# Shaping a minibinder against a helical face of ribonuclease VapC9

One lysine stood out at this site on ribonuclease VapC9: in the starting model, the binder wrapped it in nonpolar side chains and hydrogen-bonded to it through its backbone. All structures and binding outcomes here were predicted by computer from a model's assessment of the interface, and none was measured.

Target sequence: MAFNRIWGDKIHKTVILDSNAILMFFEFSIDWEKELSRLLGGYHLVVPTAVIQELRILATRNKGQKKAAAALKLIGKYDTISQEANTADEALMKIAEKTQGIVVTNDIELRDRLKNRGFPVIFLRGKKKLVLDE

Starting 64-residue binder: QEELDFESLVYAIFMFLRRRGKSGEEILEILDSMDDEEMRRLFRKHYDEMRRLLREFEEEAEGQ

A model of the two together, with the target as the first chain:
């Protein structure tokens, strides 16, 4: 509750990062902070602990481990949020509801689920631009 | 050197190559071709710049 009031006021949107979005930002060298400012004005980024755990698992694999390692370092500068849930996707949806925040993801199934529940989504188009889909 | 964790090492190299104009895809390909000793050697070769990049990151993380 206190976290939500600090980050959920009218001038700052809560932006919730999914693991695939973070990884794509490295792959395509996207200035996501500039893009988020363009779309939203004031915002703050949060990373769910479930997303951090997914990245830690990816960092143990042979393929993609260095991308995951770089992502883990980068997101250490952002606030984290814990949410009890059975899956990372469920955690993201609960956080979006609690914070009235916007999930960033390019996972088509997750995008569809968020949209079907009336939640806005940010996704990457054309390797360069973030798009807000309300 | 031996105090620098893997995540910081990889991040520093990523930013180092990015400042030289390489795309994220190129950088990831280069990193995937390097073993740990090669990465640490590159870090040592460009120590001052690599440390500066990590310090800049830490300053951003403190909310500056």
């Amino acid at each position: 509750m206190a976290f939500n009031r600090i980050w959920g006021d009218k001038i700052h949107k809560t932006v919730i990062l999914d693991s695939n979005a973070i990884l794509m930002f490295f792959e395509f060298s996207i200035d996501w902070e500039k893009e988020l400012s363009r779309l939203l004005g004031g915002y703050h980024l949060v990373v769910p602990t479930a997303v951090i755990q997914e990245l830690r698992i990816l960092a143990t694999r042979n393929k993609g481990q260095k991308k995951a390692a770089a992502a883990l370092k980068l997101i250490g500068k952002y606030d984290t949020i814990s949410q009890e849930a059975n899956t990372a996707d469920e955690a993201l949806m609960k956080i979006a509801e609690k914070t009235q925040g916007i999930v960033v993801t390019n996972d088509i199934e997750l995008r569809d689920r968020l949209k079907n529940r009336g939640f806005p989504v940010i996704f990457l188009r054309g390797k360069k631009k973030l798009v807000l889909d309300e | 050197q031996e105090e620098l964790d893997f995540e910081s090492l990889v991040y520093a190299i990523f930013m180092f190559l990015r400042r030289r104009g390489k795309s994220g895809e190129e950088i990831l390909e280069i990193l995937d071709s390097m073993d740990d000793e090669e990465m640490r050697r590159l870090f040592r070769k460009h120590y001052d710049e690599m440390r500066r990049l990590l310090r800049e990151f830490e300053e951003e993380a403190e909310g500056q």

That lysine was target K66, held by binder F6, V10, L31, M34 and M39. The binder's first helix ran along target Q65 to L74 and reached F26 and S29. Its second helix met the target around E27, and its fourth reached target K77. A script made each variant from the best design so far, called the parent.

## Helix 1 against target A70, F26 and S29

The first variant combined V10->A in helix 1 with R52->Q in helix 4, and it ranked higher than the start, becoming the parent. Binder V10 had rested against target K66, whereas the alanine sat against A70. Position 52 made no lasting target contact with either side chain. A small, helix-friendly residue may have fitted better between the two helices, although neither change was tested alone.

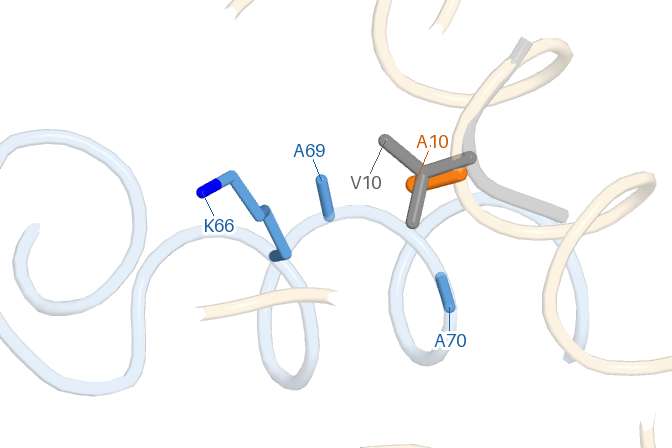
Binder V10->A, with the old side chain in gray, the new one in orange and target K66, A69 and A70 in blue. Each close-up shows one of several predicted models, with close polar atoms joined by dashes; the text counts only contacts that most of the models share.

F14->Y, a turn further along helix 1, was favored by the calculation and carried forward. The ring still lay against target F26, and the added hydroxyl formed a hydrogen bond to that residue's backbone. Nearby, binder R18 gained a hydrogen bond to target S29 as binder G24 lost one, and binder E25 no longer sat close to the like-charged target E27. Tyrosine probably helped by adding a polar anchor while preserving the aromatic packing.

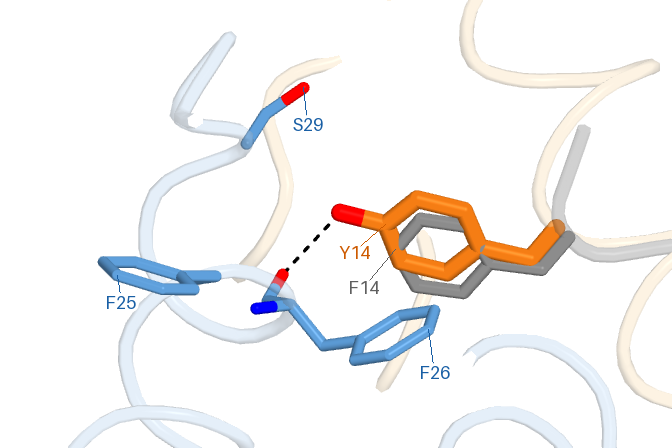
Binder F14->Y beside target F25, F26 and S29.

With R18->P in helix 1, the design ranked far lower and was dropped. The arginine had leaned on target S29 and hydrogen-bonded to it, including to its backbone. Proline kept no stable contact, and the binder shifted on the target. Since proline also lacks the amide hydrogen that a helix uses, local distortion may have added to the loss.

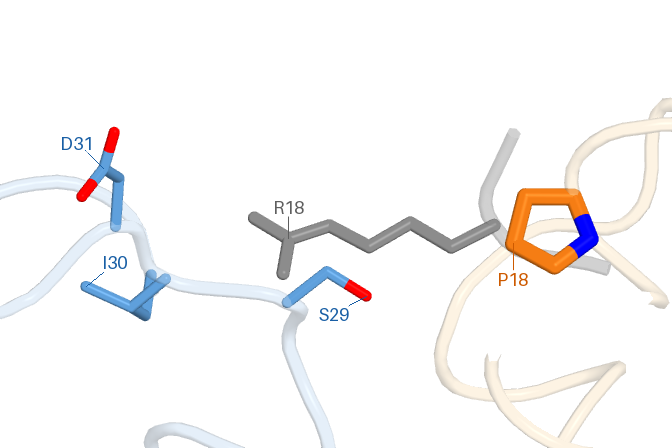
Binder R18->P near target S29, I30 and D31.

## The target's A69 to K77 stretch

The calculation strongly disfavored E7->I, early in helix 1, so the glutamate stayed. Both side chains touched target A69, L72 and K73, but contacts moved elsewhere. Binder S8 and Y11 lost packing against target K73 and A70, respectively, and binder R18 lost its bond to the S29 backbone, while binder Y14 and G24 gained bonds to S29. A rigid, β-branched side chain may have changed how the helix was seated.

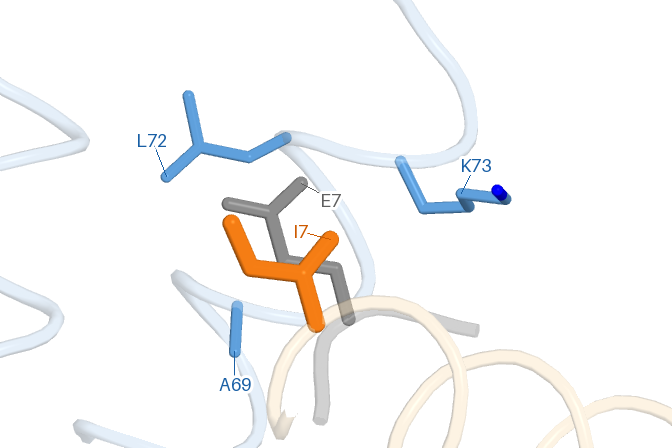
Binder E7->I against target A69, L72 and K73.

Q64->A, at the binder's C-terminus, left the ranking about where it was and was not kept. Either residue only grazed target K77, so there was apparently little to lose by shortening the side chain.

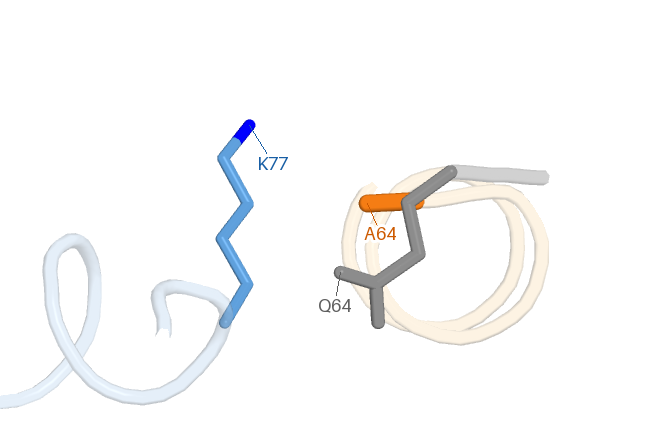
Binder Q64->A next to target K77.

A variant carrying E7->Y and L17->F in helix 1 and D36->E in helix 3 ranked about level with the parent, which remained in place. The tyrosine covered target A69, L72 and K73 as glutamate had, and positions 17 and 36 stayed out of steady contact. This suggested that position 7 did not strictly need a negative charge, and that isoleucine's trouble lay in its shape or its lack of a polar tip.

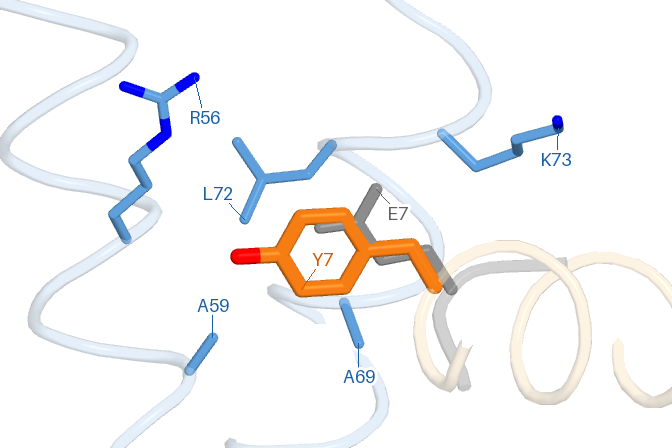
Binder E7->Y among target R56, A59, A69, L72 and K73.

## The aromatic face of helix 1

Pairing F6->N with Y14->T sent the design far lower in the ranking, and neither change was retained. Binder F6 had lain against target K66 and A69, but asparagine only brushed A69. Threonine still touched target F26 without bonding to its backbone, and binder R18 lost its bond to the S29 backbone. Each change swapped a broad ring for a short polar group, so either could have been responsible.

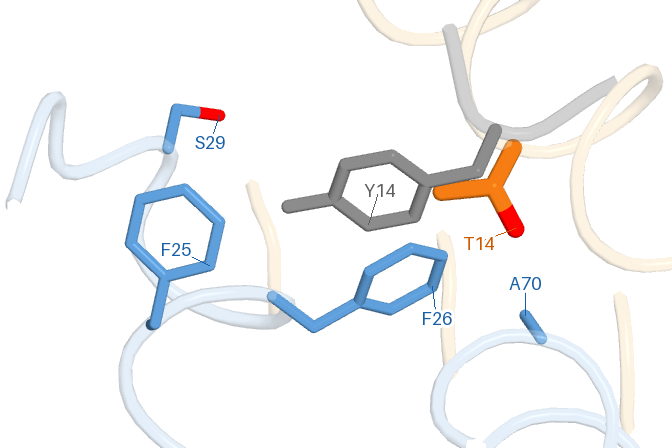
Binder Y14->T with target F25, F26, S29 and A70.

Together, F6->D, Y11->F and Y14->W were disfavored, leaving the parent unchanged. Aspartate, like asparagine, hardly reached target A69. Phenylalanine at 11 kept the contacts with target A70, K73 and L74 and added F26, while tryptophan lay against target F26 and S29 without the backbone hydrogen bond. Keeping rings at 11 and 14 may explain why the drop was smaller than in the previous variant.

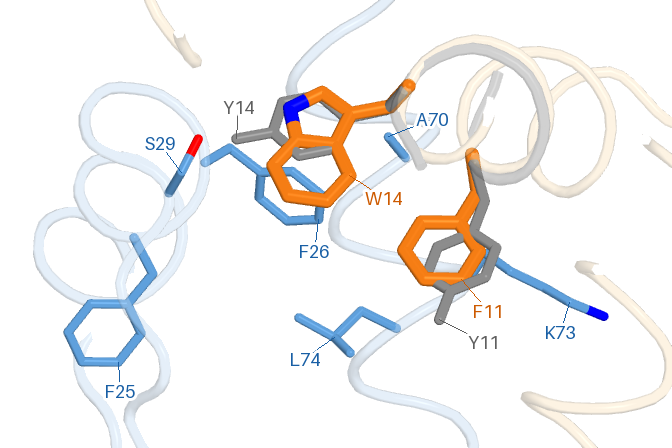
Binder Y11->F and Y14->W facing target F25, F26, S29, A70, K73 and L74.

Y14->I came with D32->N in helix 2, and the pair ranked far lower and was discarded. Isoleucine preserved contact with target F26 but had no hydroxyl to offer its backbone, and the bond from binder R18 to the S29 backbone disappeared again. Position 32 merely skimmed target K66 before and after, making the loss of tyrosine the likelier cause.

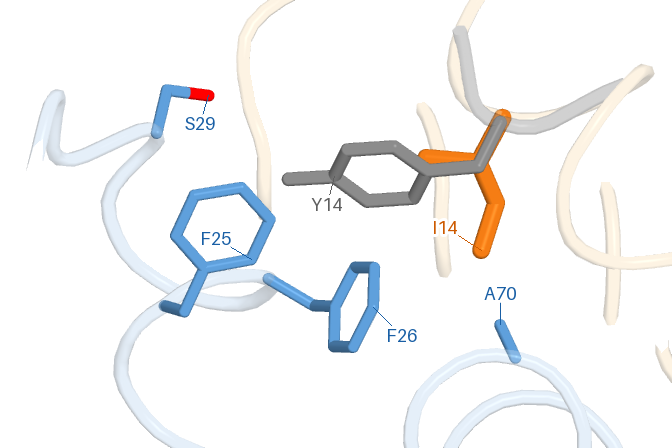
Binder Y14->I beside target F25, F26, S29 and A70.

## The F26 to S29 edge and the binder's periphery

G24->S and E25->R in helix 2, combined with A61->G in helix 4, were strongly disfavored and set aside. Binder E25 had made a backbone-to-backbone hydrogen bond with target E27, touched F28 and formed a salt bridge with K127. Arginine held none of these, perhaps partly because the lysine repelled it. Glycine gave up most of the contact with target K77, and binder R18 lost a bond to S29. The new serine bonded to the target's F26 backbone and touched E27, evidently too little to compensate.

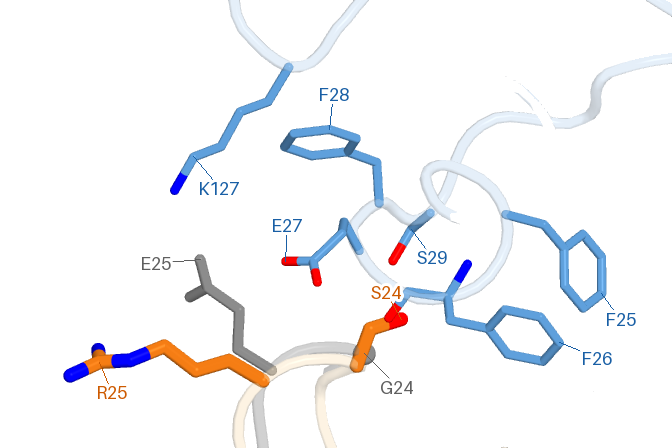
Binder G24->S and E25->R near target F25, F26, E27, F28, S29 and K127.

The variant with R18->S and L31->Q ranked far below the parent and went no further. At position 31 in helix 2, glutamine kept both the packing and the backbone hydrogen bond with target K66. Serine at 18 lost hold of target S29, although binder Y14 and G24 picked up bonds to it. Taken with the proline result, this pointed to a need for arginine's long reach and hydrogen-bond donors.

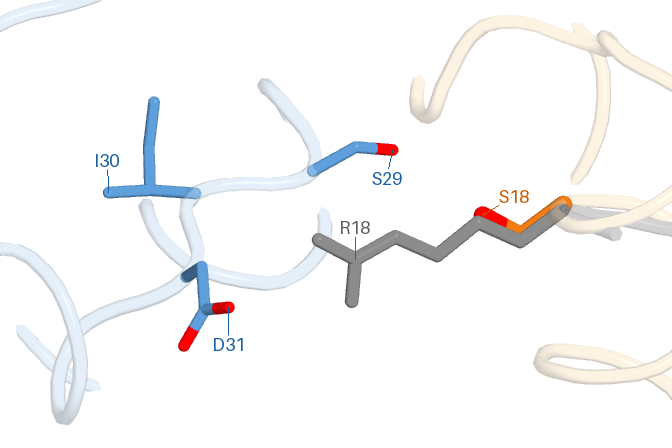
Binder R18->S near target S29, I30 and D31.

Changing Y11->K, Y14->L and Q64->Y at once gave a much lower ranking, and the parent stood. The binder was modelled in a different placement altogether. Position 11 left target A70, K73 and L74 for L23, position 14 left F26 for E54, I57 and L58, and position 64 just grazed target R125. The two helix 1 tyrosines had probably helped to select the original site.

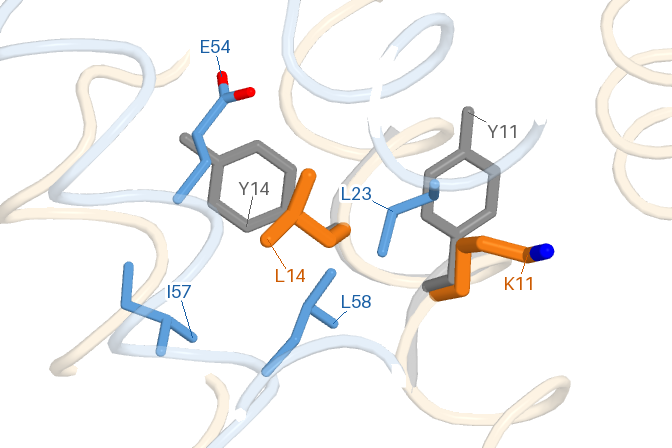
Binder Y14->L and Y11->K with target L23, E54, I57 and L58, the old binder being overlaid on the new pose.

E29->D in helix 2, D36->E in helix 3 and G63->N in helix 4 were jointly favored by the calculation, and this variant became the parent. None of these positions had a persistent target contact before or after, so their contacts did not explain the gain. An effect on the binder's own conformation was possible, but no single change could be credited.

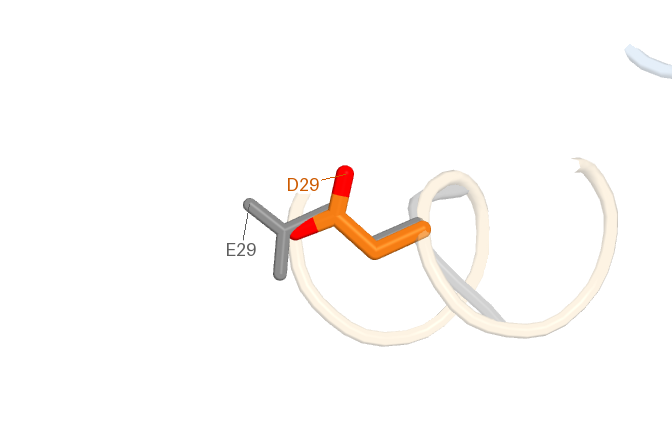
Binder E29->D, with no target residue near enough to be drawn.

## Around target K73

The combination of E7->D, E25->K and L28->Q ranked far lower than the new parent and was rejected. The binder could not be placed reliably, so only the old contacts offered clues. Binder E7 had touched target A69, L72 and K73, E25 had paired with the backbone of target E27, and L28 in helix 2 had rested on target E27 and K67. The shorter reach, reversed charge and lost hydrophobic surface could each have contributed.

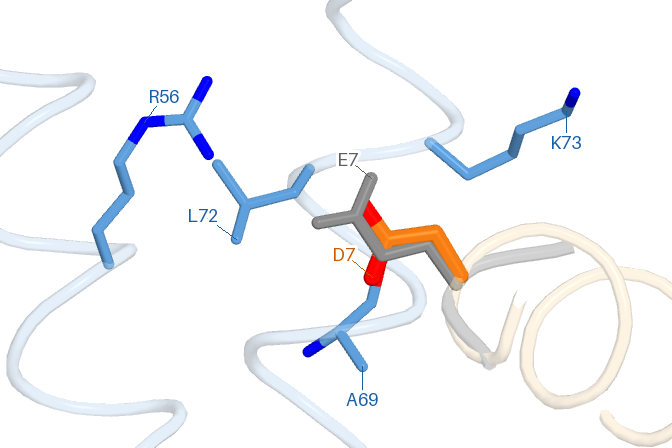
Binder E7->D near target R56, A69, L72 and K73, with the variant overlaid on the parent's pose.

Y11->D with A61->Q was heavily disfavored and was not adopted. No trustworthy arrangement of the complex emerged. In the parent, binder Y11 spread across target A70, K73 and L74, and A61 sat against K77. A short, charged aspartate would probably suit that largely nonpolar patch poorly, though glutamine might also have crowded K77.

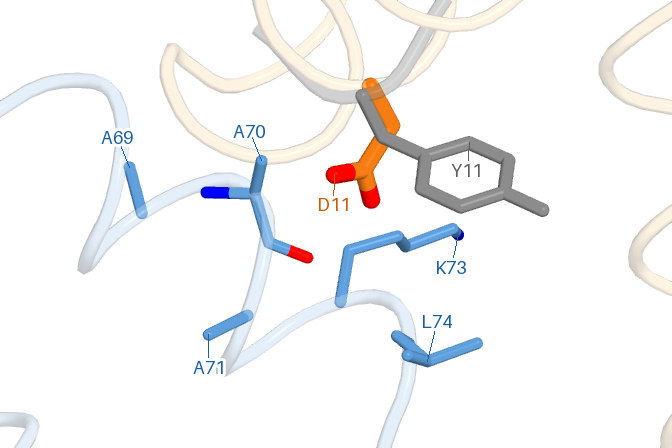
Binder Y11->D by target A69, A70, A71, K73 and L74, with the variant superimposed on the parent's pose.

E7->K, S8->Y and R18->E, all in helix 1, ranked much lower as a set and were not carried forward. The binder's position was again uncertain. Lysine would have put a positive charge beside target K73, tyrosine replaced a small serine that hydrogen-bonded to that same residue, and glutamate lacked the donors that arginine had offered target S29. Any of these might have accounted for the fall.

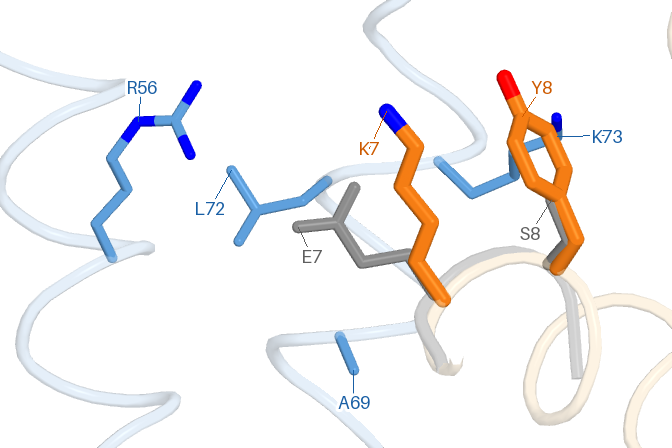
Binder E7->K and S8->Y near target R56, A69, L72 and K73, with the variant placed in the parent's pose.

## The interface as a whole

The best design carried V10->A, F14->Y, E29->D, D36->E, R52->Q and G63->N. It ranked far higher than the start, and its interface was predicted with confidence.

Final sequence: QEELDFESLAYAIYMFLRRRGKSGEEILDILDSMDEEEMRRLFRKHYDEMRQLLREFEEEAENQ

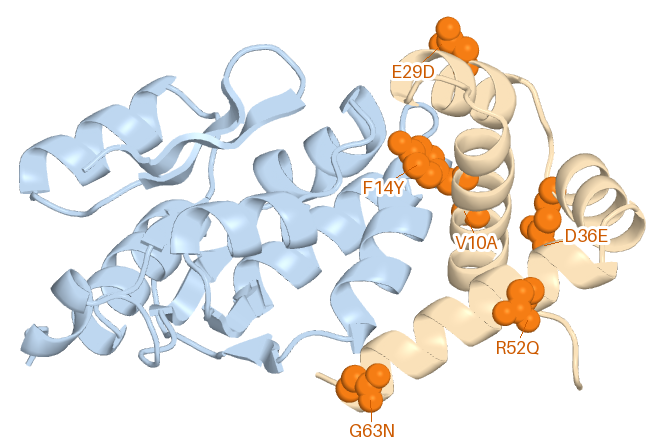
The whole final complex, with the target in pale blue, the binder in pale orange and side chains that differ from the start as orange spheres.

The predictions favored an interface carried mainly by helix 1. The clearest preferences were for tyrosine at binder position 14, to lie on target F26 and bond to its backbone, and arginine at 18, to reach target S29. Variants with combined changes suggested a small residue at 10 against target A70, an aromatic ring at 6 over K66 and A69, and another at 11 over A70, K73 and L74. Position 7 accepted glutamate and apparently tyrosine.

Around that core, the favored design kept binder S8 bonded to target K73, E25 and L28 against target E27, and L31, M34 and M39 around target K66. Binder F57, E60 and A61 met target K77, with E60 forming a salt bridge. None of these was tested alone.

The calculation argued against proline at 18 and isoleucine at 7. With less certainty, because other changes came along, it also disfavored removing the rings at 6, 11 or 14, putting a short or acidic residue at 18, and placing a positive charge at 7 or 25 on this lysine-rich face.